Target, S1 motif domain-containing protein: MKSYFKYKDENNTECFLELDEELYCERAIYKTKNNLTNTYLTIEHESFFLPEGNLKDSLEFMNYSSKEEFDILWKKSMIRFESNWNKLKMKYKIGEKIKTHILCFYPQGIISNFGEKFNAISNFKACEEKFGKEKMYPNNEMELIISDFDDINKIVQLKTN

Starting nanobody, numbered sequentially along its chain: QVQLVESGGGLVQPGGSLRLSCAASGSSVSKFTVGWYRQAPGEQRESVASMTPDGRTNYADSVKGRFTISRDNAKNTVALQMNSLKPEDTAVYYCHAEVELFPLELQYWGQGTQVTVSS

Predicted structure:
């Protein structure tokens, strides 16, 4: 069962976290007065990354949140990209081969660039097995196949051949 | 939920001493950079003393040699020993704690305790 937390600084910049059962962060939302972004987006050539590591010892600095609050904010953070997402789905097809570069490693998979303002996700074990452990670093290139379009998270799912 | 509560303020004559205490709850003081700030009427709040988790201290020039910050991890308290007090030390003193929680810096403040140095 996932758990949800939030915290903020004196400037009312807020972080909302979705944690897995082992208290690693899978998704996060960053809210300022004028901006709402998340860890699946790259905005103006800048990616916003997850808090790293097990967060068990950090929970005492946080407040409880809810799946409902998180999901509402997640959807809000993506709504301005709906038109771009639909154009991306018209341009690409399931089964298409794509060259992609590793950005970072999340508990749920490898985040890599895709273009059109969006990122892609693939399975770490499958990629490690196919490409070798020495290739599993940021900026390294992978050739993968589009397996699905995740409409809720606006992220392209990739798989190995 | 981290909370800080100060005590020990009051009225004291010039040259006297006071010891301020800050009781923390909701977390261990050992995890924070802890400190004391003060604010006199019409002035900006200023740092008086601080102590990092590993025990390194810093003091404002105006209080060096007169004030000593200490931390008692077992009692979960922070203290400020103030000696050789001067009228210009008159202010509200605030307990402060801060910790970095990526990507933010979180800060916690007490309610303040009045120190008045007057004959």
């Amino acid at each position: 069962m996932k758990s949800y937390f939030k915290y903020k600084d004196e400037n009312n910049t807020e972080c909302f976290l979705e944690l897995d059962e082992e208290l690693y962060c899978e998704r996060a939302i960053y809210k300022t007065k004028n901006n709402l972004t998340n860890t699946y987006l790259t905005i103006e050539h800048e990616s916003f990354f997850l808090p790293e590591g097990n967060l068990k010892d950090s929970l005492e600095f946080m407040n409880y949140s809810s799946k409902e609050e998180f999901d509402i904010l997640w959807k809000k953070s993506m709504i301005r990209f709906e038109s771009n997402w639909n154009k991306l789905k018209m341009k690409y097809k399931i089964g298409e081969k794509i060259k992609t570069h590793i950005l970072c490693f999340y508990p749920q998979g490898i985040i890599s660039n895709f273009g059109e303002k969006f990122n892609a996700i693939s399975n770490f074990k499958a990629c490690e097995e196919k490409f070798g452990k020495e290739k599993m670093y940021p900026n390294n290139e992978m050739e993968l196949i589009i397996s699905d379009f995740d409409d809720i998270n606006k992220i392209v799912q990739l798989k190995t051949n | 939920q981290v909370q800080l509560v100060e005590s020990g303020g009051g009225l004291v004559q010039p040259g006297g001493s006071l010891r301020l205490s800050c009781a923390a709850s909701g977390s261990s003081v050992s995890k924070f950079t802890v400190g004391w700030y003060r604010q006199a009427p019409g002035e900006q709040r200023e740092s008086v003393a601080s102590m990092t988790p590993d025990g390194r201290t810093n003091y404002a020039d105006s209080v060096k040699g007169r004030f000593t910050i200490s931390r008692d991890n077992a009692k979960n308290t922070v203290a400020l020993q103030m000696n050789s007090l001067k009228p210009e030390d008159t202010a509200v003193y605030y307990c402060h704690a801060e910790v970095e929680l990526f990507p933010l810096e979180l800060q916690y403040w007490g309610q303040g305790t009045q120190v008045t140095v007057s004959s």

All structures and outcomes here are computed predictions, not measurements.

## Variant 1

Q: What does p.Glu105Thr/p.Gln107Asn do in the binder's CDR3?

A: It ranks better and becomes the parent for further swaps. Position 105 still grazes target Asp9, and 107 still rests against Glu10. Removing a negative charge near these acidic residues may help, but neither swap is tested alone.

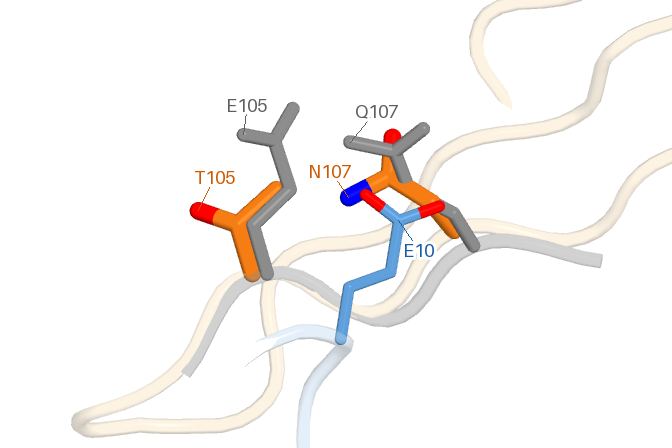
The p.Glu105Thr/p.Gln107Asn swaps near target Glu10, with old side chains gray, new ones orange and target residues blue. Dashes in these pictures mark polar contacts in a single prediction; the description keeps to bonds found in a majority of the models.

## Variant 2

Q: How does a larger CDR3 ring, p.Phe102Trp, fare?

A: Predicted affinity increases, and the swap is kept. Tryptophan preserves the backbone hydrogen bond to target Tyr7 and the packing against Leu50 and Pro51, while adding Ala28, Tyr30 and Phe49. Its broader ring probably fills this hydrophobic patch more fully.

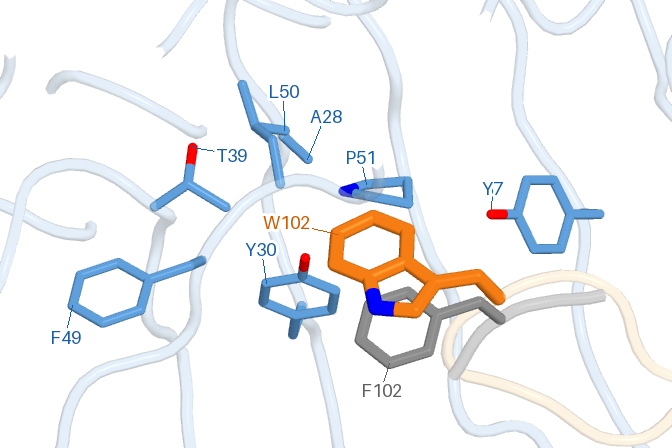
The p.Phe102Trp swap among target Tyr7, Ala28, Tyr30, Phe49, Leu50 and Pro51.

## Variant 3

Q: What about p.Phe32Tyr/p.Leu104Val, spanning CDR1 and CDR3?

A: The pair ranks far worse. Either ring at 32 meets target Phe61, while valine at 104 trades target Lys8 for Cys15. The added hydroxyl or the shorter side chain could be responsible.

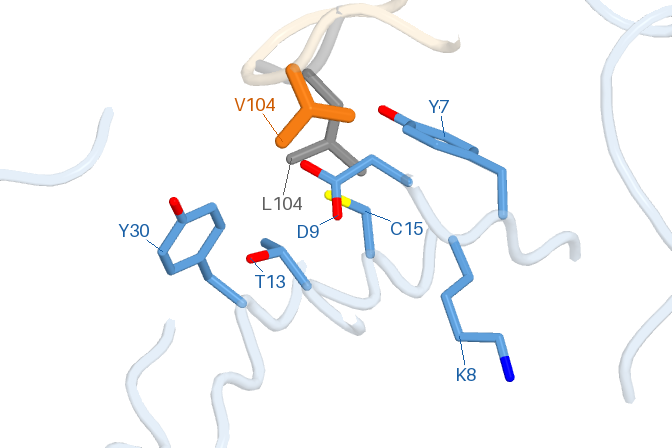
The p.Leu104Val swap beside target Tyr7, Lys8 and Cys15.

## Variant 4

Q: And p.Leu104Phe on its own?

A: It is predicted to bind worse. Phenylalanine keeps leucine's contacts with target Tyr7, Lys8, Asp9 and Thr13 and adds Cys15 and Tyr30. Touching more need not mean fitting better: the rigid ring may suit this site less well.

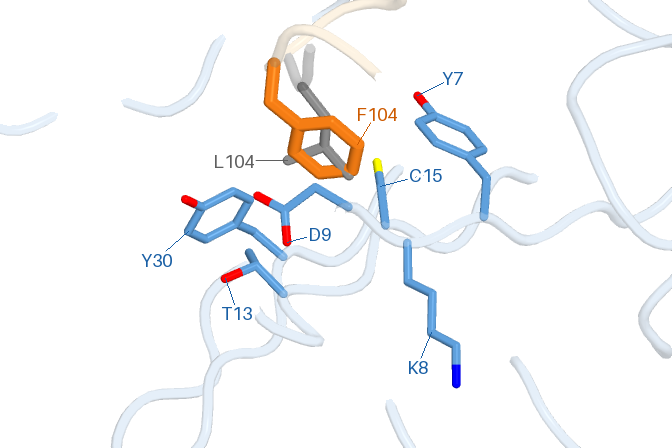
The p.Leu104Phe swap with target Tyr7, Thr13, Cys15 and Tyr30.

## Variant 5

Q: Does p.Tyr108Leu, at the end of CDR3, matter?

A: Predicted affinity decreases sharply. Tyrosine only brushes target Phe61, and leucine makes no lasting contact. That hardly explains the drop; perhaps tyrosine supports the loop's shape.

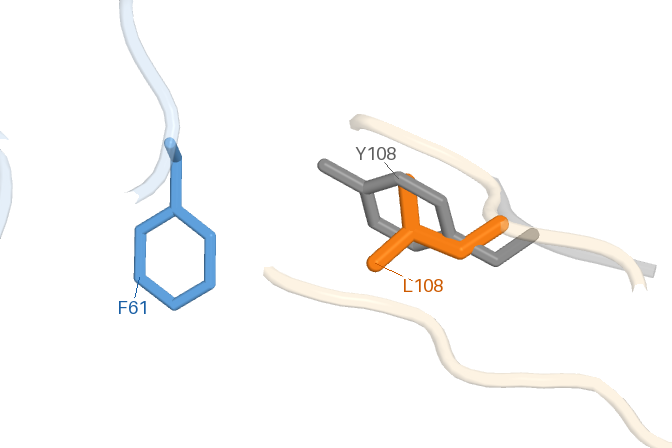
The p.Tyr108Leu swap near target Phe61.

## Variant 6

Q: What follows from p.Ser27Gln/p.Leu104Val, in CDR1 and CDR3?

A: This variant ranks far worse. The parent's Ser27 hydrogen-bonds to target Glu60, and its Leu104 lies against target Tyr7, Lys8, Asp9 and Thr13. The variant cannot be placed reliably, so its contacts are unknown. Valine again falls under suspicion, though it is not isolated.

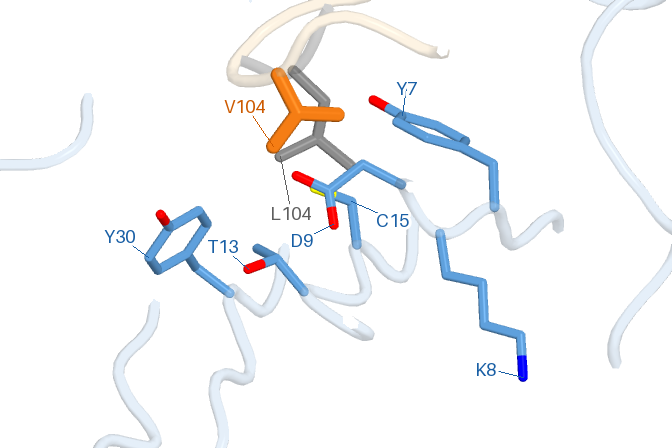
The p.Leu104Val swap with target Tyr7, Lys8, Asp9 and Thr13.

## Variant 7

Q: How does CDR3 respond to p.Leu106Phe/p.Tyr108Gly?

A: The swaps are predicted to weaken binding greatly. Position 106 moves from target Asp9 to Tyr7, Ser58, Phe61 and Met62, while glycine loses the light touch on Phe61. The binder shifts, and its Ser27 loses the hydrogen bond to target Glu60. Given variant 5, losing tyrosine may be enough to explain the result.

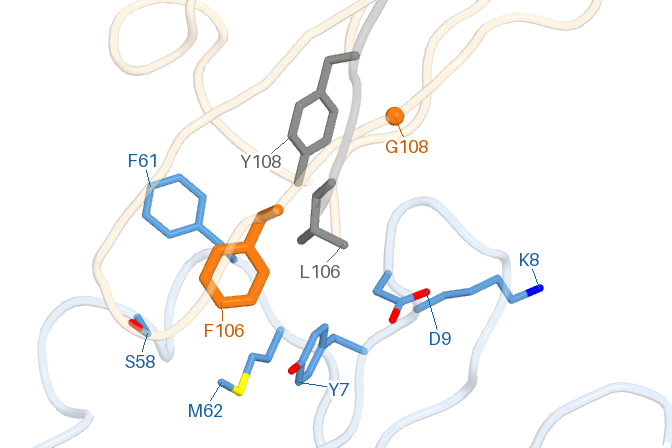
The p.Leu106Phe/p.Tyr108Gly swaps near target Tyr7, Asp9, Phe61 and Met62.

## Variant 8

Q: Where does p.Phe32Leu/p.Pro103Met, in CDR1 and CDR3, rank?

A: It ranks better and is the new parent. Leucine maintains the contact with target Phe61. Methionine gives up proline's contacts with target Tyr7 and Cys15, keeps Tyr30 and reaches Phe48. Nearby, binder Trp102 gains target Cys15 and Leu17 but leaves Leu50. Removing proline may let the loop settle differently, though the credit belongs to the pair.

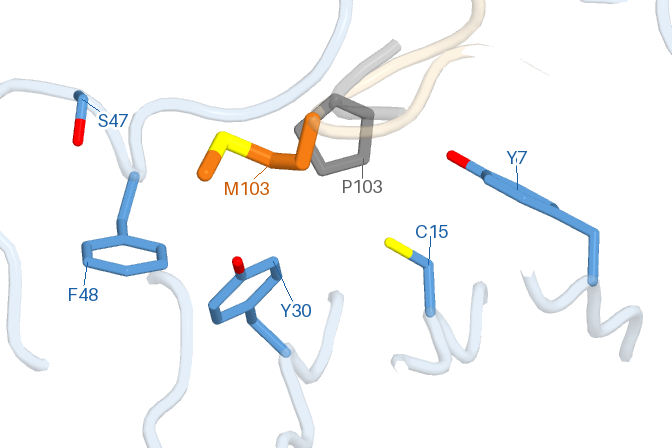
The p.Pro103Met swap among target Tyr7, Cys15, Tyr30 and Phe48.

## Variant 9

Q: What happens with p.Gly26Leu/p.Tyr108Arg, in the same two loops?

A: Predicted affinity decreases steeply. In the parent, these positions merely skim target Glu60 and Phe61, respectively; the variant has no dependable placement. Losing glycine's flexibility or tyrosine's ring could disturb the loops.

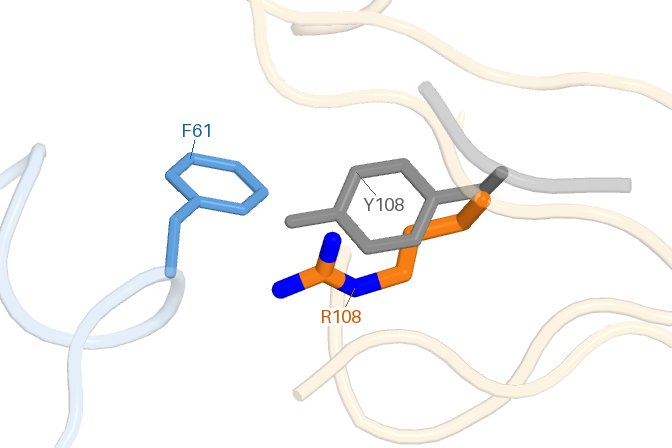
The p.Tyr108Arg swap beside target Phe61.

## Variant 10

Q: What is the effect of p.Leu101Met in CDR3?

A: The ranking is about the same, so the parent stays. Methionine retains target Tyr7 and Phe61 and extends to Ser58 and Met62. Either hydrophobic side chain seems adequate.

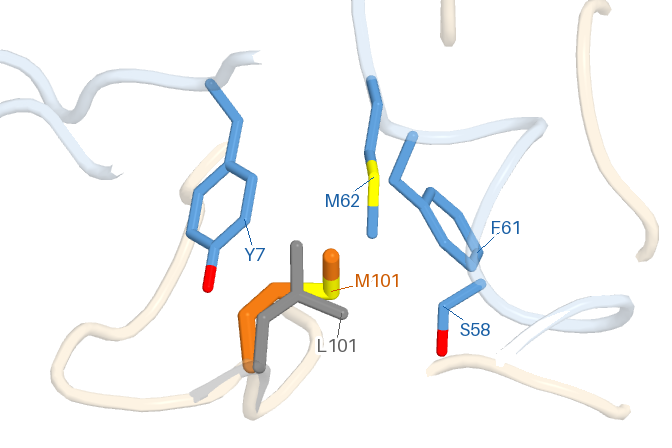
The p.Leu101Met swap with target Tyr7, Ser58, Phe61 and Met62.

## Variant 11

Q: What if p.Trp102Phe restores the original CDR3 ring?

A: The variant is predicted to bind far worse. The parent's tryptophan contacts target Cys15, Leu17, Ala28, Ile29, Thr39, Phe48 and Pro51, and hydrogen-bonds to the backbone of Phe49. Phenylalanine is smaller and lacks the ring NH, which may explain why no reliable complex emerges in this background.

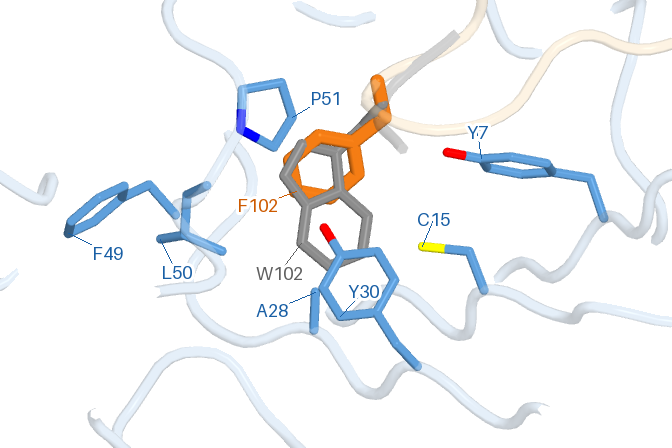
The p.Trp102Phe swap among target Cys15, Ala28, Phe49 and Pro51.

## Variant 12

Q: How do the neighbouring CDR3 swaps p.Glu100Asn/p.Leu101Met fare?

A: Predicted affinity is essentially unchanged, and neither is kept. Position 100 has no persistent target contact before or after, so its charge probably matters little. Methionine adds target Met62, while binder Leu104 loses target Lys8.

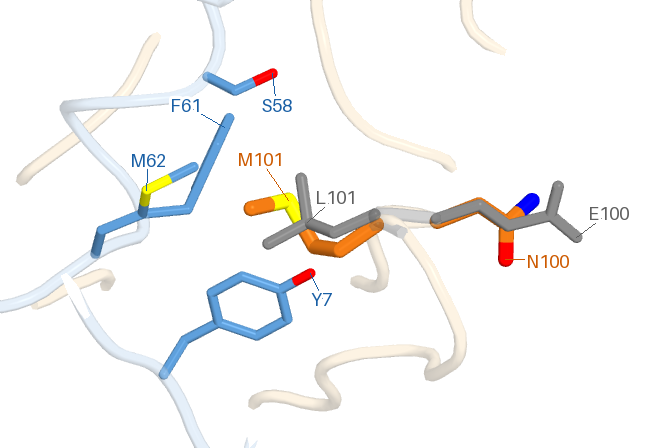
The p.Glu100Asn/p.Leu101Met swaps with target Tyr7, Phe61 and Met62.

## Variant 13

Q: What comes of adding rings to CDR1 and CDR3 with p.Leu32Phe/p.Leu106Phe?

A: It ranks far worse. The parent's leucines meet target Phe61 and Tyr7, respectively, but the variant's position is too uncertain to read contacts. Earlier parents accommodate Phe32, which hints at crowding at 106 without proving it.

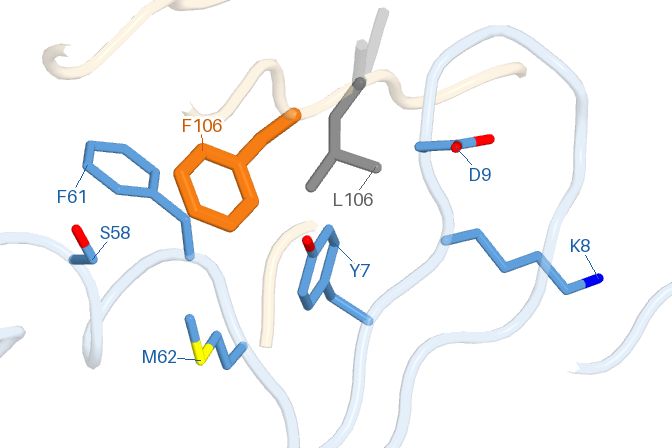
The p.Leu106Phe swap near target Tyr7, Asp9 and Phe61.

## Variant 14

Q: What does the extra CDR3 bulk of p.Val99Trp do?

A: It is predicted to weaken binding. Valine touches target Phe61; tryptophan adds Tyr7, Ser58 and Met62. However, binder Leu101 leaves target Phe61, and the backbone hydrogen bond to target Tyr7 passes from binder Trp102 to Leu101. This rearrangement may cost more than the new packing returns.

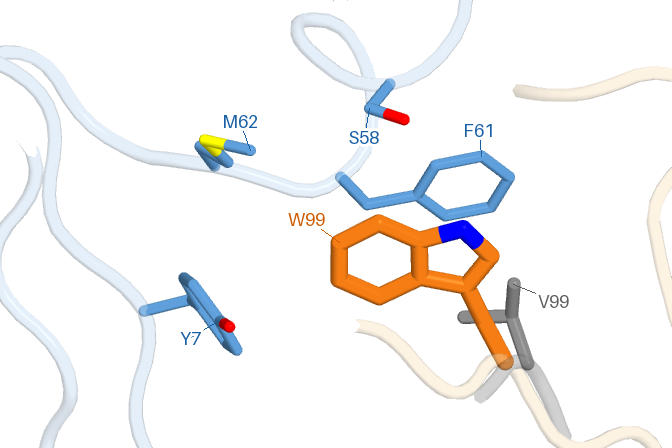
The p.Val99Trp swap beside target Tyr7, Ser58, Phe61 and Met62.

## Variant 15

Q: How does p.Ser27Met/p.Leu106Tyr, in CDR1 and CDR3, compare with the parent?

A: It is predicted to bind far worse, with no trustworthy placement. Methionine cannot reproduce serine's hydroxyl hydrogen bond to target Glu60, and tyrosine may crowd leucine's spot against target Tyr7. Either could contribute.

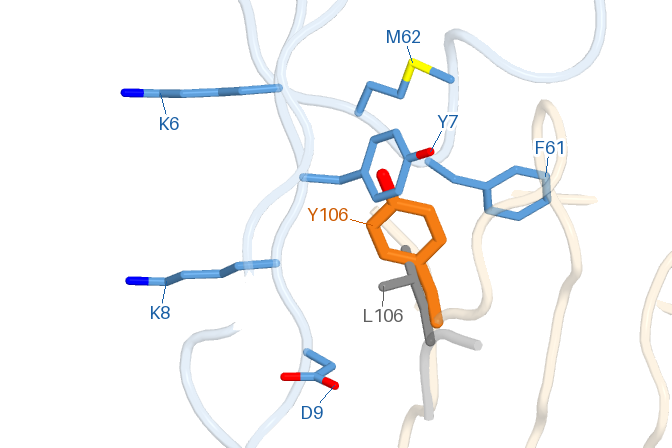
The p.Leu106Tyr swap, laid onto the parent's pose, near target Tyr7, Lys8 and Asp9.

## What the target wants

Variant 8 is the best overall, carrying p.Phe32Leu/p.Phe102Trp/p.Pro103Met/p.Glu105Thr/p.Gln107Asn. It ranks far better than the start, and its interface is predicted with moderate confidence.

Final sequence: QVQLVESGGGLVQPGGSLRLSCAASGSSVSKLTVGWYRQAPGEQRESVASMTPDGRTNYADSVKGRFTISRDNAKNTVALQMNSLKPEDTAVYYCHAEVELWMLTLNYWGQGTQVTVSS

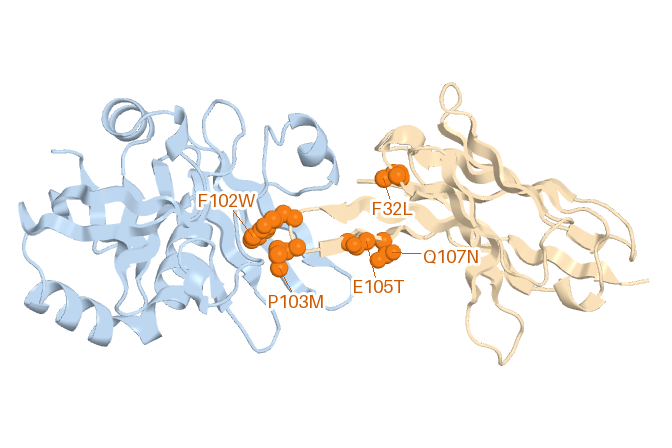
The final complex, with the target pale blue, the binder pale orange and side chains that differ from the start as orange spheres.

The predictions favor a hydrophobic CDR3 centred on Trp102, which packs into a broad nonpolar patch and hydrogen-bonds to target Tyr7 and Phe49. Around it they favor aliphatic side chains: Val99 against target Phe61, leucine or methionine at 101, and Leu104 and Leu106 against target Tyr7. Binder Met103, against target Tyr30 and Phe48, is supported only together with Leu32, as Thr105 is with Asn107.

In CDR1, the favored design offers Ser27 for a hydrogen bond and Lys31 for a salt bridge to target Glu60, with Leu32 against target Phe61.

The predictions argue against shrinking binder Trp102, replacing Tyr108 despite its slight contact, or placing large rings at 99 or 104. Rings at 106, valine at 104 and longer side chains at 27 also look unfavorable, though only paired swaps test them.